A binder for this site on the bacterial transcriptional repressor NrdR has to cover a nonpolar, largely helical surface while accommodating the charged side chains around it. Burying hydrocarbon is generally favorable, whereas taking water away from a charge is costly unless a polar partner replaces it.

The target sequence is: MQCPFCASEDTRVIDSRPVEEGSAIRRRRECVSCGNRFTTYERADIPLIVRKRDGRLEPFEIDKVRAGLHSALADRPVEAKRLERMLVQIRDDARAQGRVVSSDDIGRAVLEHLAGIDHVAYLRFASVYKEFEGTVDFEREMAELQRREG

The starting design, a 93-residue minibinder, is: SKEEELKKAAKLAAKLFKEIKNPKDAEKIAKELLKNIEKFSILTLELGLEAIKIKLNILKKKKELSEEDKKIIKRVEKKFKKIEEKIKKLKAQ

Predicted structure:
Amino acid sequence: MQCPFCASEDTRVIDSRPVEEGSAIRRRRECVSCGNRFTTYERADIPLIVRKRDGRLEPFEIDKVRAGLHSALADRPVEAKRLERMLVQIRDDARAQGRVVSSDDIGRAVLEHLAGIDHVAYLRFASVYKEFEGTVDFEREMAELQRREG
Amino acid sequence: SKEEELKKAAKLAAKLFKEIKNPKDAEKIAKELLKNIEKFSILTLELGLEAIKIKLNILKKKKELSEEDKKIIKRVEKKFKKIEEKIKKLKAQ
Repeated sequence: MQCPFCASEDTRVIDSRPVEEGSAIRRRRECVSCGNRFTTYERADIPLIVRKRDGRLEPFEIDKVRAGLHSALADRPVEAKRLERMLVQIRDDARAQGRVVSSDDIGRAVLEHLAGIDHVAYLRFASVYKEFEGTVDFEREMAELQRREG
Repeated sequence: SKEEELKKAAKLAAKLFKEIKNPKDAEKIAKELLKNIEKFSILTLELGLEAIKIKLNILKKKKELSEEDKKIIKRVEKKFKKIEEKIKKLKAQ
């Protein structure tokens, strides 16, 4: 692997260990030419396709899900690594369903995680994701939060 | 209990959401929430504030707003900031 500091190809792995519950390998590398050390990660590249409500197919983009979660959690006391674990779980659960997943299933999975983390973020995400138009929508989600808590 | 607290907070949030028909209602309700901030739990304040924000966003999307409505909305959004600041102080205690 090319050194990111000096572009030498003369780099070596000095440590490897499984991370992300075995789904990735973290490698510590050293450049023989400049002596700098850096870390790389190896993951399987298995494409996941999202079916939108209108039937369109587009690639799953974890960064779109992350952006929606950051927006919903913007003022909430939730640690960044808890957000990342949730993203990994959502992706992995979607992969377990097959190579194609509906956008509705992804949205429901996000809401299930938020209900256990922060009720304000849950409502905020639901209001955008389900396109709230009136009181019935809001009351439905408040009842859902209470059901999950009880 | 946590279940009872959530039930109270949810009931108030739903009531506030239902009562807001226009930006003027949102301003009235935000003023009352700010005035009575110490009477409510943090969960109630946070869910209540979010209910007002969500309803206001729906009103912004559904209606062509008058210039007066736009001015009211700006005042309401300043009150959101004041309410958020007071909630932050309550959490720090």

Binder helix 1 lies along the target from G134 to E149, while helix 3 crosses target residues H119 to S127 and reaches the loops bearing R76 and E133. All structures, and all judgments of whether a mutation helps or harms binding, are computed rather than measured.

## Design 1: F17Y/E19S

Introducing F17Y/E19S gives a decline in predicted binding relative to the starting design. On binder helix 1, F17 rests against target G134, T135 and F138; tyrosine keeps T135 and F138 but loses G134. Binder position 19 has no stable contact as either residue. The added hydroxyl may fit poorly beside the target backbone, although serine could also weaken the helix.

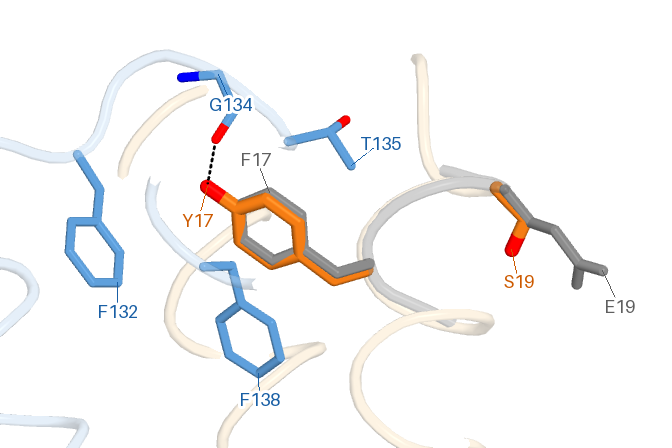
F17Y/E19S near target F132, G134, T135 and F138, with old side chains in gray, new ones in orange and target residues in blue. Only one of the repeated predictions is pictured each time, with dashes for its possible hydrogen bonds; the description keeps to bonds found in a majority of the models.

## Design 2: F17Y/E50M

Relative to the starting design, F17Y/E50M is predicted to make a far poorer binder. E50, on binder helix 3, lies against target V120 and forms a salt bridge with R124, which neutral methionine cannot do. The variant has no reliable modelled arrangement, so the cost of losing that pairing is an inference, and F17Y may contribute.

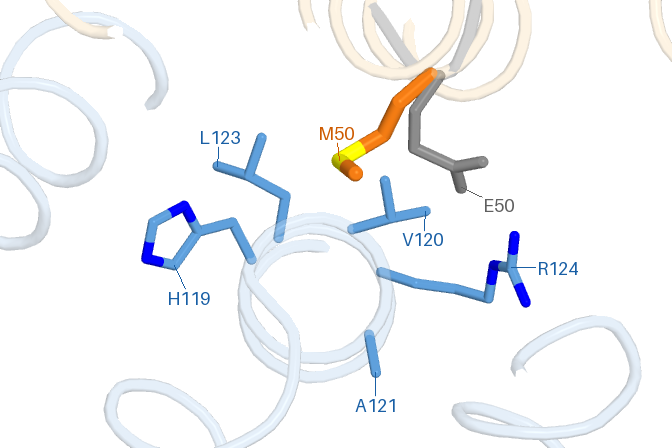
E50M laid onto the earlier design's pose, beside target H119, V120, L123 and R124.

## Design 3: A10S/L45A

For A10S/L45A, computed affinity for the target improves. Serine at position 10 of binder helix 1 keeps alanine's contacts with target M142 and Q146, while position 45 on helix 3 makes no lasting contact before or after. Elsewhere, binder L6 gains target L145, and binder K62 stops packing against target E133. A small hydroxyl plausibly suits the neighboring glutamine, but neither mutation can be credited alone. Both are carried forward.

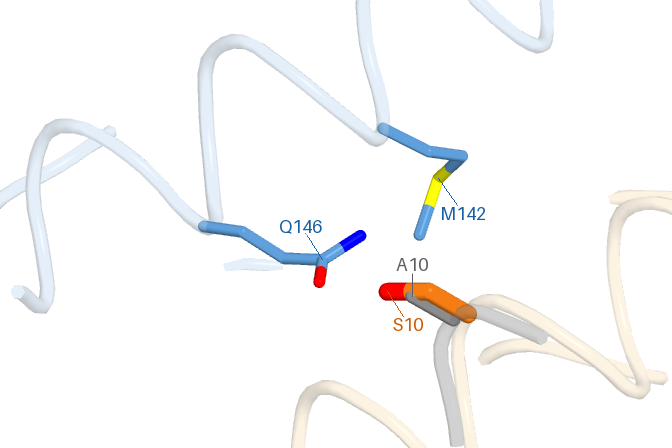
A10S beside target M142 and Q146.

## Design 4: E50D/A51K

Predicted binding after E50D/A51K is much weaker than for design 3, and the complex cannot be modelled with confidence. Aspartate retains the charge of binder E50 but has less reach toward target R124. Lysine puts a long, charged side chain where the methyl group of binder A51 meets target F138. Either could disrupt the seating of helix 3.

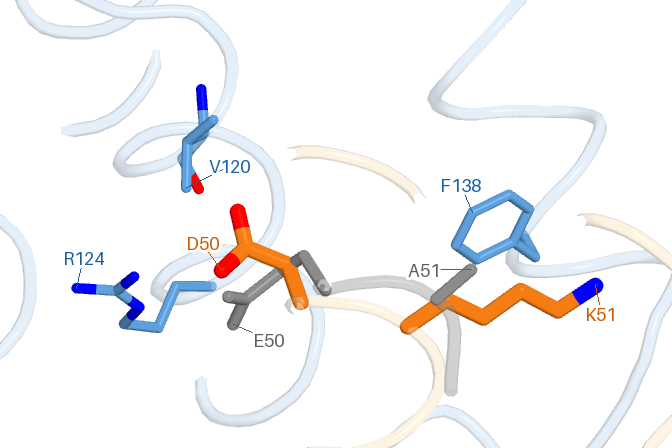
E50D/A51K laid onto the earlier design's pose, with target V120, R124 and F138.

## Design 5: I58Y

With I58Y, the binder is expected to rank far below the best design so far. I58, on binder helix 3, contacts target loop residues F132 and E133. Tyrosine stays against E133 and hydrogen bonds to its backbone, but gives up F132. The new bond apparently cannot replace the nonpolar fit between isoleucine and that ring.

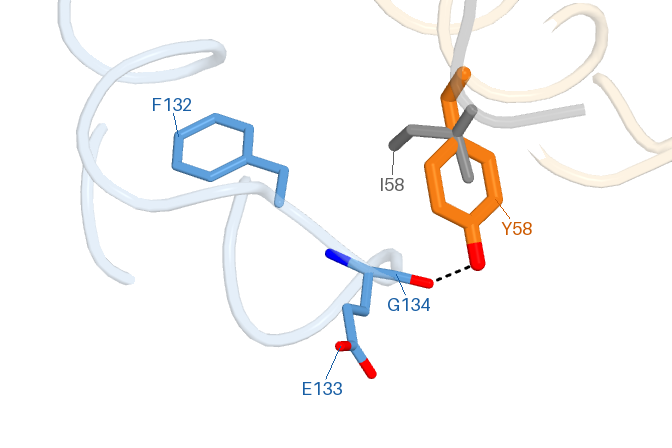
I58Y beside target F132, E133 and G134.

## Design 6: S10D/E50Y

Introducing S10D/E50Y brings a steep decline in predicted binding. No dependable structure emerges, leaving only the earlier contacts as a guide. Aspartate at binder position 10 would place a charge beside nonpolar target M142, and tyrosine at position 50 would forfeit the salt bridge to target R124. Their effects cannot be separated here.

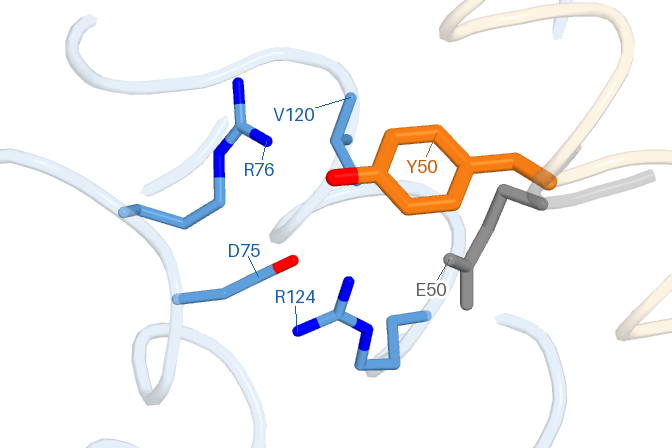
E50Y laid onto the earlier design's pose, near target D75, R76, V120 and R124.

## Design 7: E50W

Relative to the best design so far, E50W makes a much poorer binder in the prediction. The new contacts are uncertain, but this mutation stands alone, so a change at binder position 50 suffices for a large predicted loss. Tryptophan cannot form glutamate's salt bridge with target R124 and may also be too bulky beside V120.

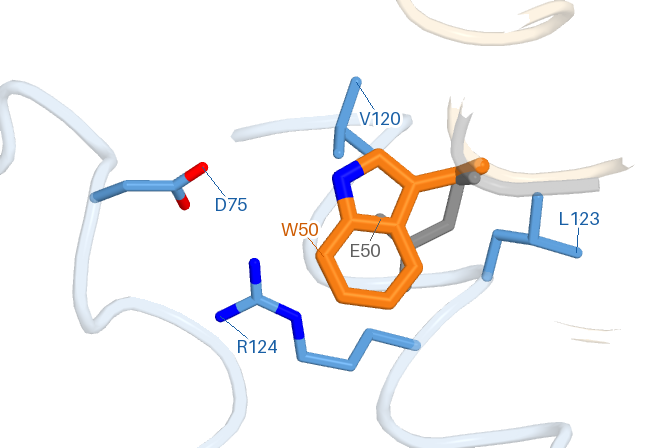
E50W with target D75, V120, L123 and R124.

## Design 8: A13E

For A13E, modelled affinity worsens sharply. Position 13 on binder helix 1 touches target F138 as either alanine or glutamate, but binder A14 now loses that ring, and binder I58 loses target E133. A larger, charged side chain probably pays a desolvation penalty against phenylalanine and displaces the surrounding packing.

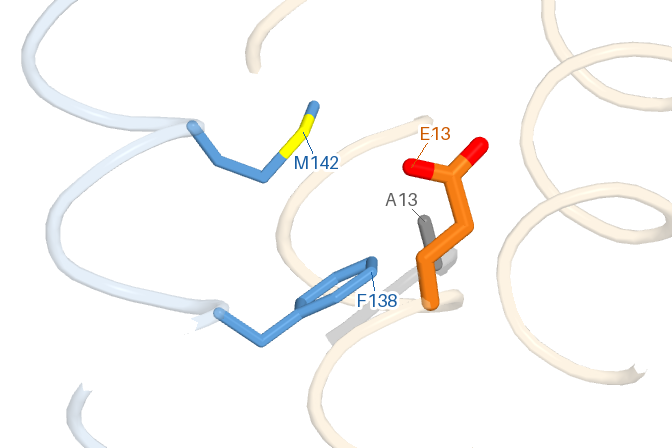
A13E beside target F138 and M142.

## Design 9: A13W/A51N

Binding after A13W/A51N is predicted to be far weaker. These binder alanines approach target F138 from helices 1 and 3, and their replacement leaves no trustworthy model of the complex. A large indole and a polar amide may leave the target ring with neither the room nor the nonpolar surroundings it had.

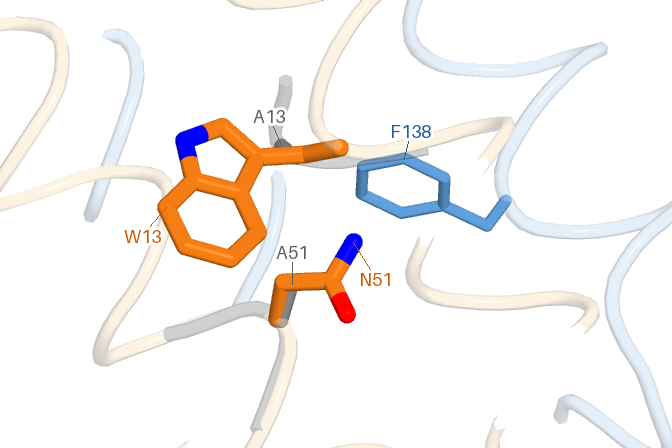
A13W/A51N around target F138.

## Design 10: A51F

With A51F, the binder is expected to fall far below design 3, still the best so far. The new ring reaches target L123 and M142 as well as F138. Binder I54 gains target F138, and binder L6 gains target M142 and a backbone hydrogen bond to Q146. However, binder A13 and A14 lose target F138, and binder K18 loses target T135. The extra bulk seems to lever part of helix 1 away, at a cost the new contacts do not repay.

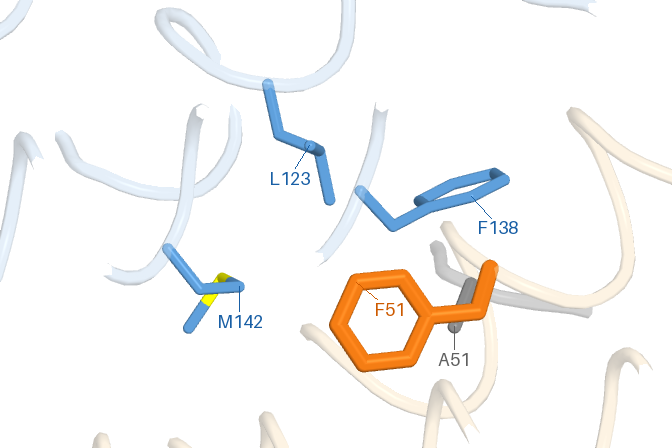
A51F among target L123, F138 and M142.

## Design 11: E3A

Introducing E3A yields an improvement in predicted binding. Near the start of binder helix 1, E3 contacts the target's last residue, G150, whereas alanine only grazes target E149. Removing a carboxylate may relieve repulsion from this acidic end of the target, though the contacts alone do not establish the cause. E3A is carried forward.

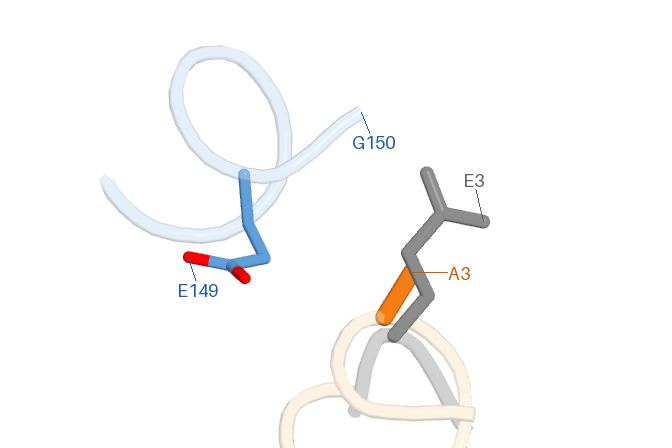
E3A near target E149 and G150.

## Design 12: E46P/E50D

Relative to design 11, E46P/E50D is predicted to give a far poorer binder. Its placement on the target is unresolved. Binder E46 and E50 previously pair with target R76 and R124, respectively. Proline removes the first pairing and may distort helix 3, while aspartate may be too short to maintain the second.

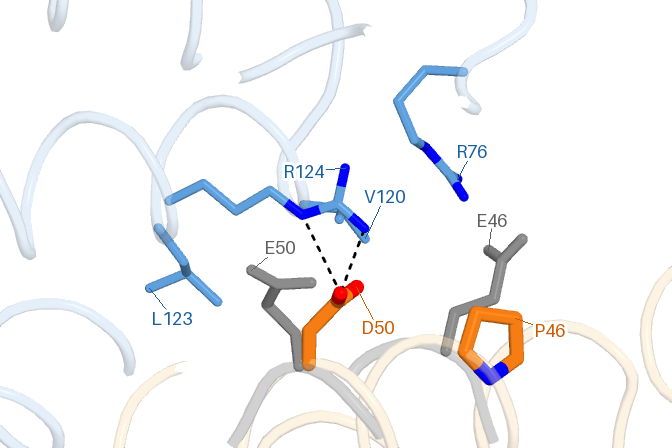
E46P/E50D with target R76, V120, L123 and R124.

## Design 13: S10F/E50I

For S10F/E50I, computed affinity worsens greatly. Isoleucine at binder position 50 still touches target V120 and R124, but without the salt bridge. Phenylalanine at position 10 extends from target M142 to L145 and Q146, and binder I54 gains target F138. Meanwhile, binder L6 loses target L145 and Q146, and binder K7 also loses Q146. Both the missing charge and crowding along helix 1 are plausible causes.

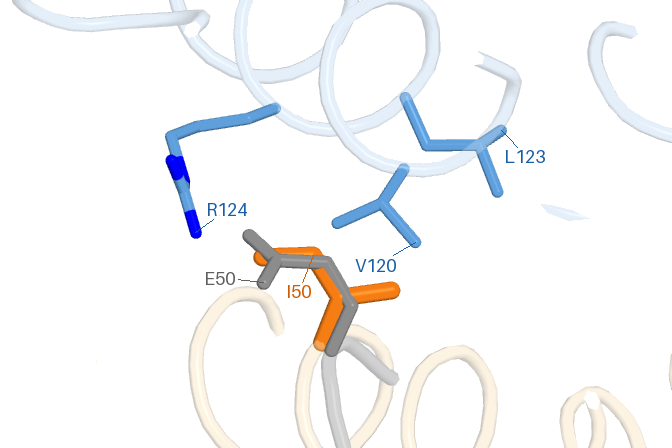
E50I beside target V120, L123 and R124.

## Design 14: K7V/S10H

Modelled binding after K7V/S10H is weaker. Valine at binder position 7 retains only a trace of lysine's contact with target Q146. Histidine at position 10 keeps target M142, adds L145 and Q146, and hydrogen bonds to H119, but binder L6 again loses L145 and Q146. The recurrence suggests that a large residue at position 10 competes with L6 for the same surface.

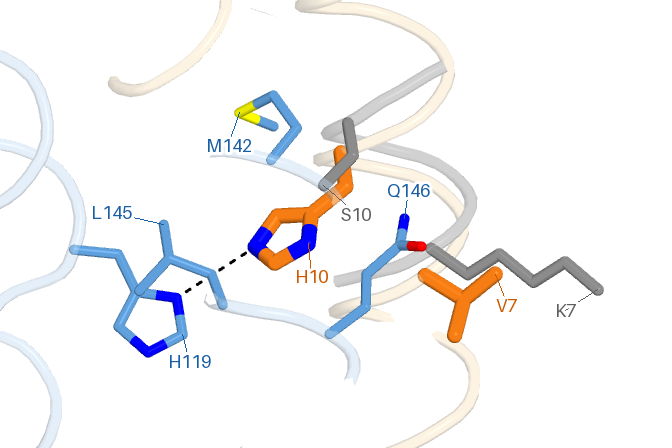
K7V/S10H with target H119, M142, L145 and Q146.

## Design 15: K7A/A14I

With K7A/A14I, the binder is expected to rank above the best design so far. Binder A7 largely relinquishes target Q146, while I14 extends alanine's contact with target F138 to E139 and M142. Binder K18 gains a salt bridge to target E139 and binder I54 gains target F138, although binder S10 loses target M142. Isoleucine plausibly fills spare room beside the ring, but its effect is not isolated from K7A. Both mutations are kept.

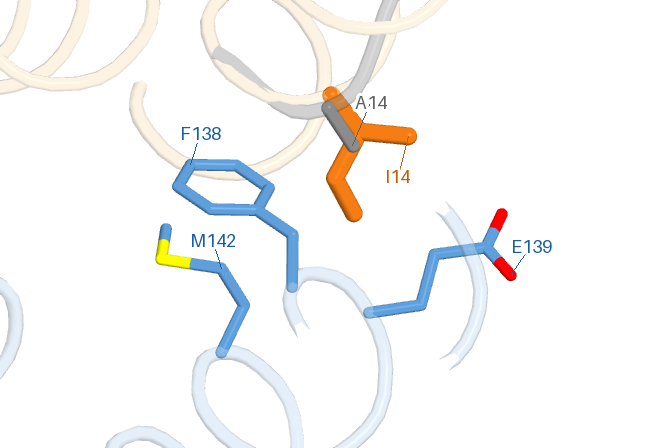
A14I beside target F138, E139 and M142.

## The resulting interface

Design 15 is the best overall. It carries E3A/K7A/A10S/A14I/L45A and is predicted to bind far better than the starting design, through a confidently modelled interface.

Its sequence is: SKAEELAKASKLAIKLFKEIKNPKDAEKIAKELLKNIEKFSILTAELGLEAIKIKLNILKKKKELSEEDKKIIKRVEKKFKKIEEKIKKLKAQ

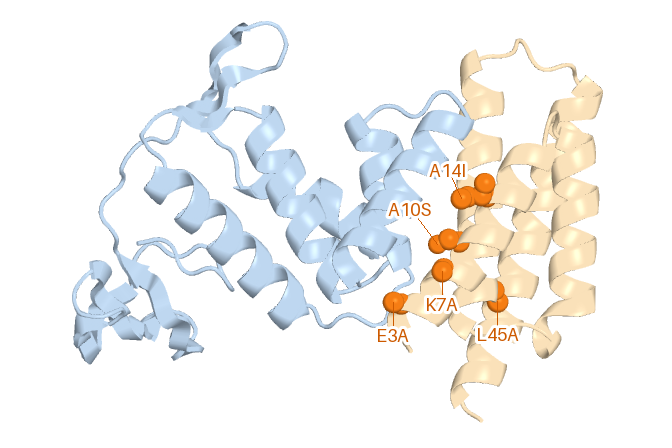
The final complex, with the target in pale blue, the binder in pale orange and side chains that differ from the start as orange spheres.

The predictions favor a closely fitted nonpolar pocket around target F138, with alanines at binder positions 13 and 51 and larger hydrophobic residues in I14, F17 and I54. Binder I58 extends this surface to target F132. Binder L47 covers target H119 and V120, and binder L6 lies against target H119, L145, Q146 and E149, although neither leucine is varied. Binder position 10 appears to suit a small residue such as serine, which leaves room for L6 and, in the final model, hydrogen bonds to target Q146.

Around this core, the favored design pairs binder E50 with target R124, binder E46 with target R76, and binder K18 with target E139, and has alanines at peripheral positions 3 and 7. Every design that replaces E50 is predicted to bind far more weakly, though only E50W tests that position alone. The predictions therefore favor keeping this glutamate and avoiding bulk or charge at binder positions 13 and 51, tyrosine at 58 and, less certainly, tyrosine at 17, large rings at 10 and proline within helix 3.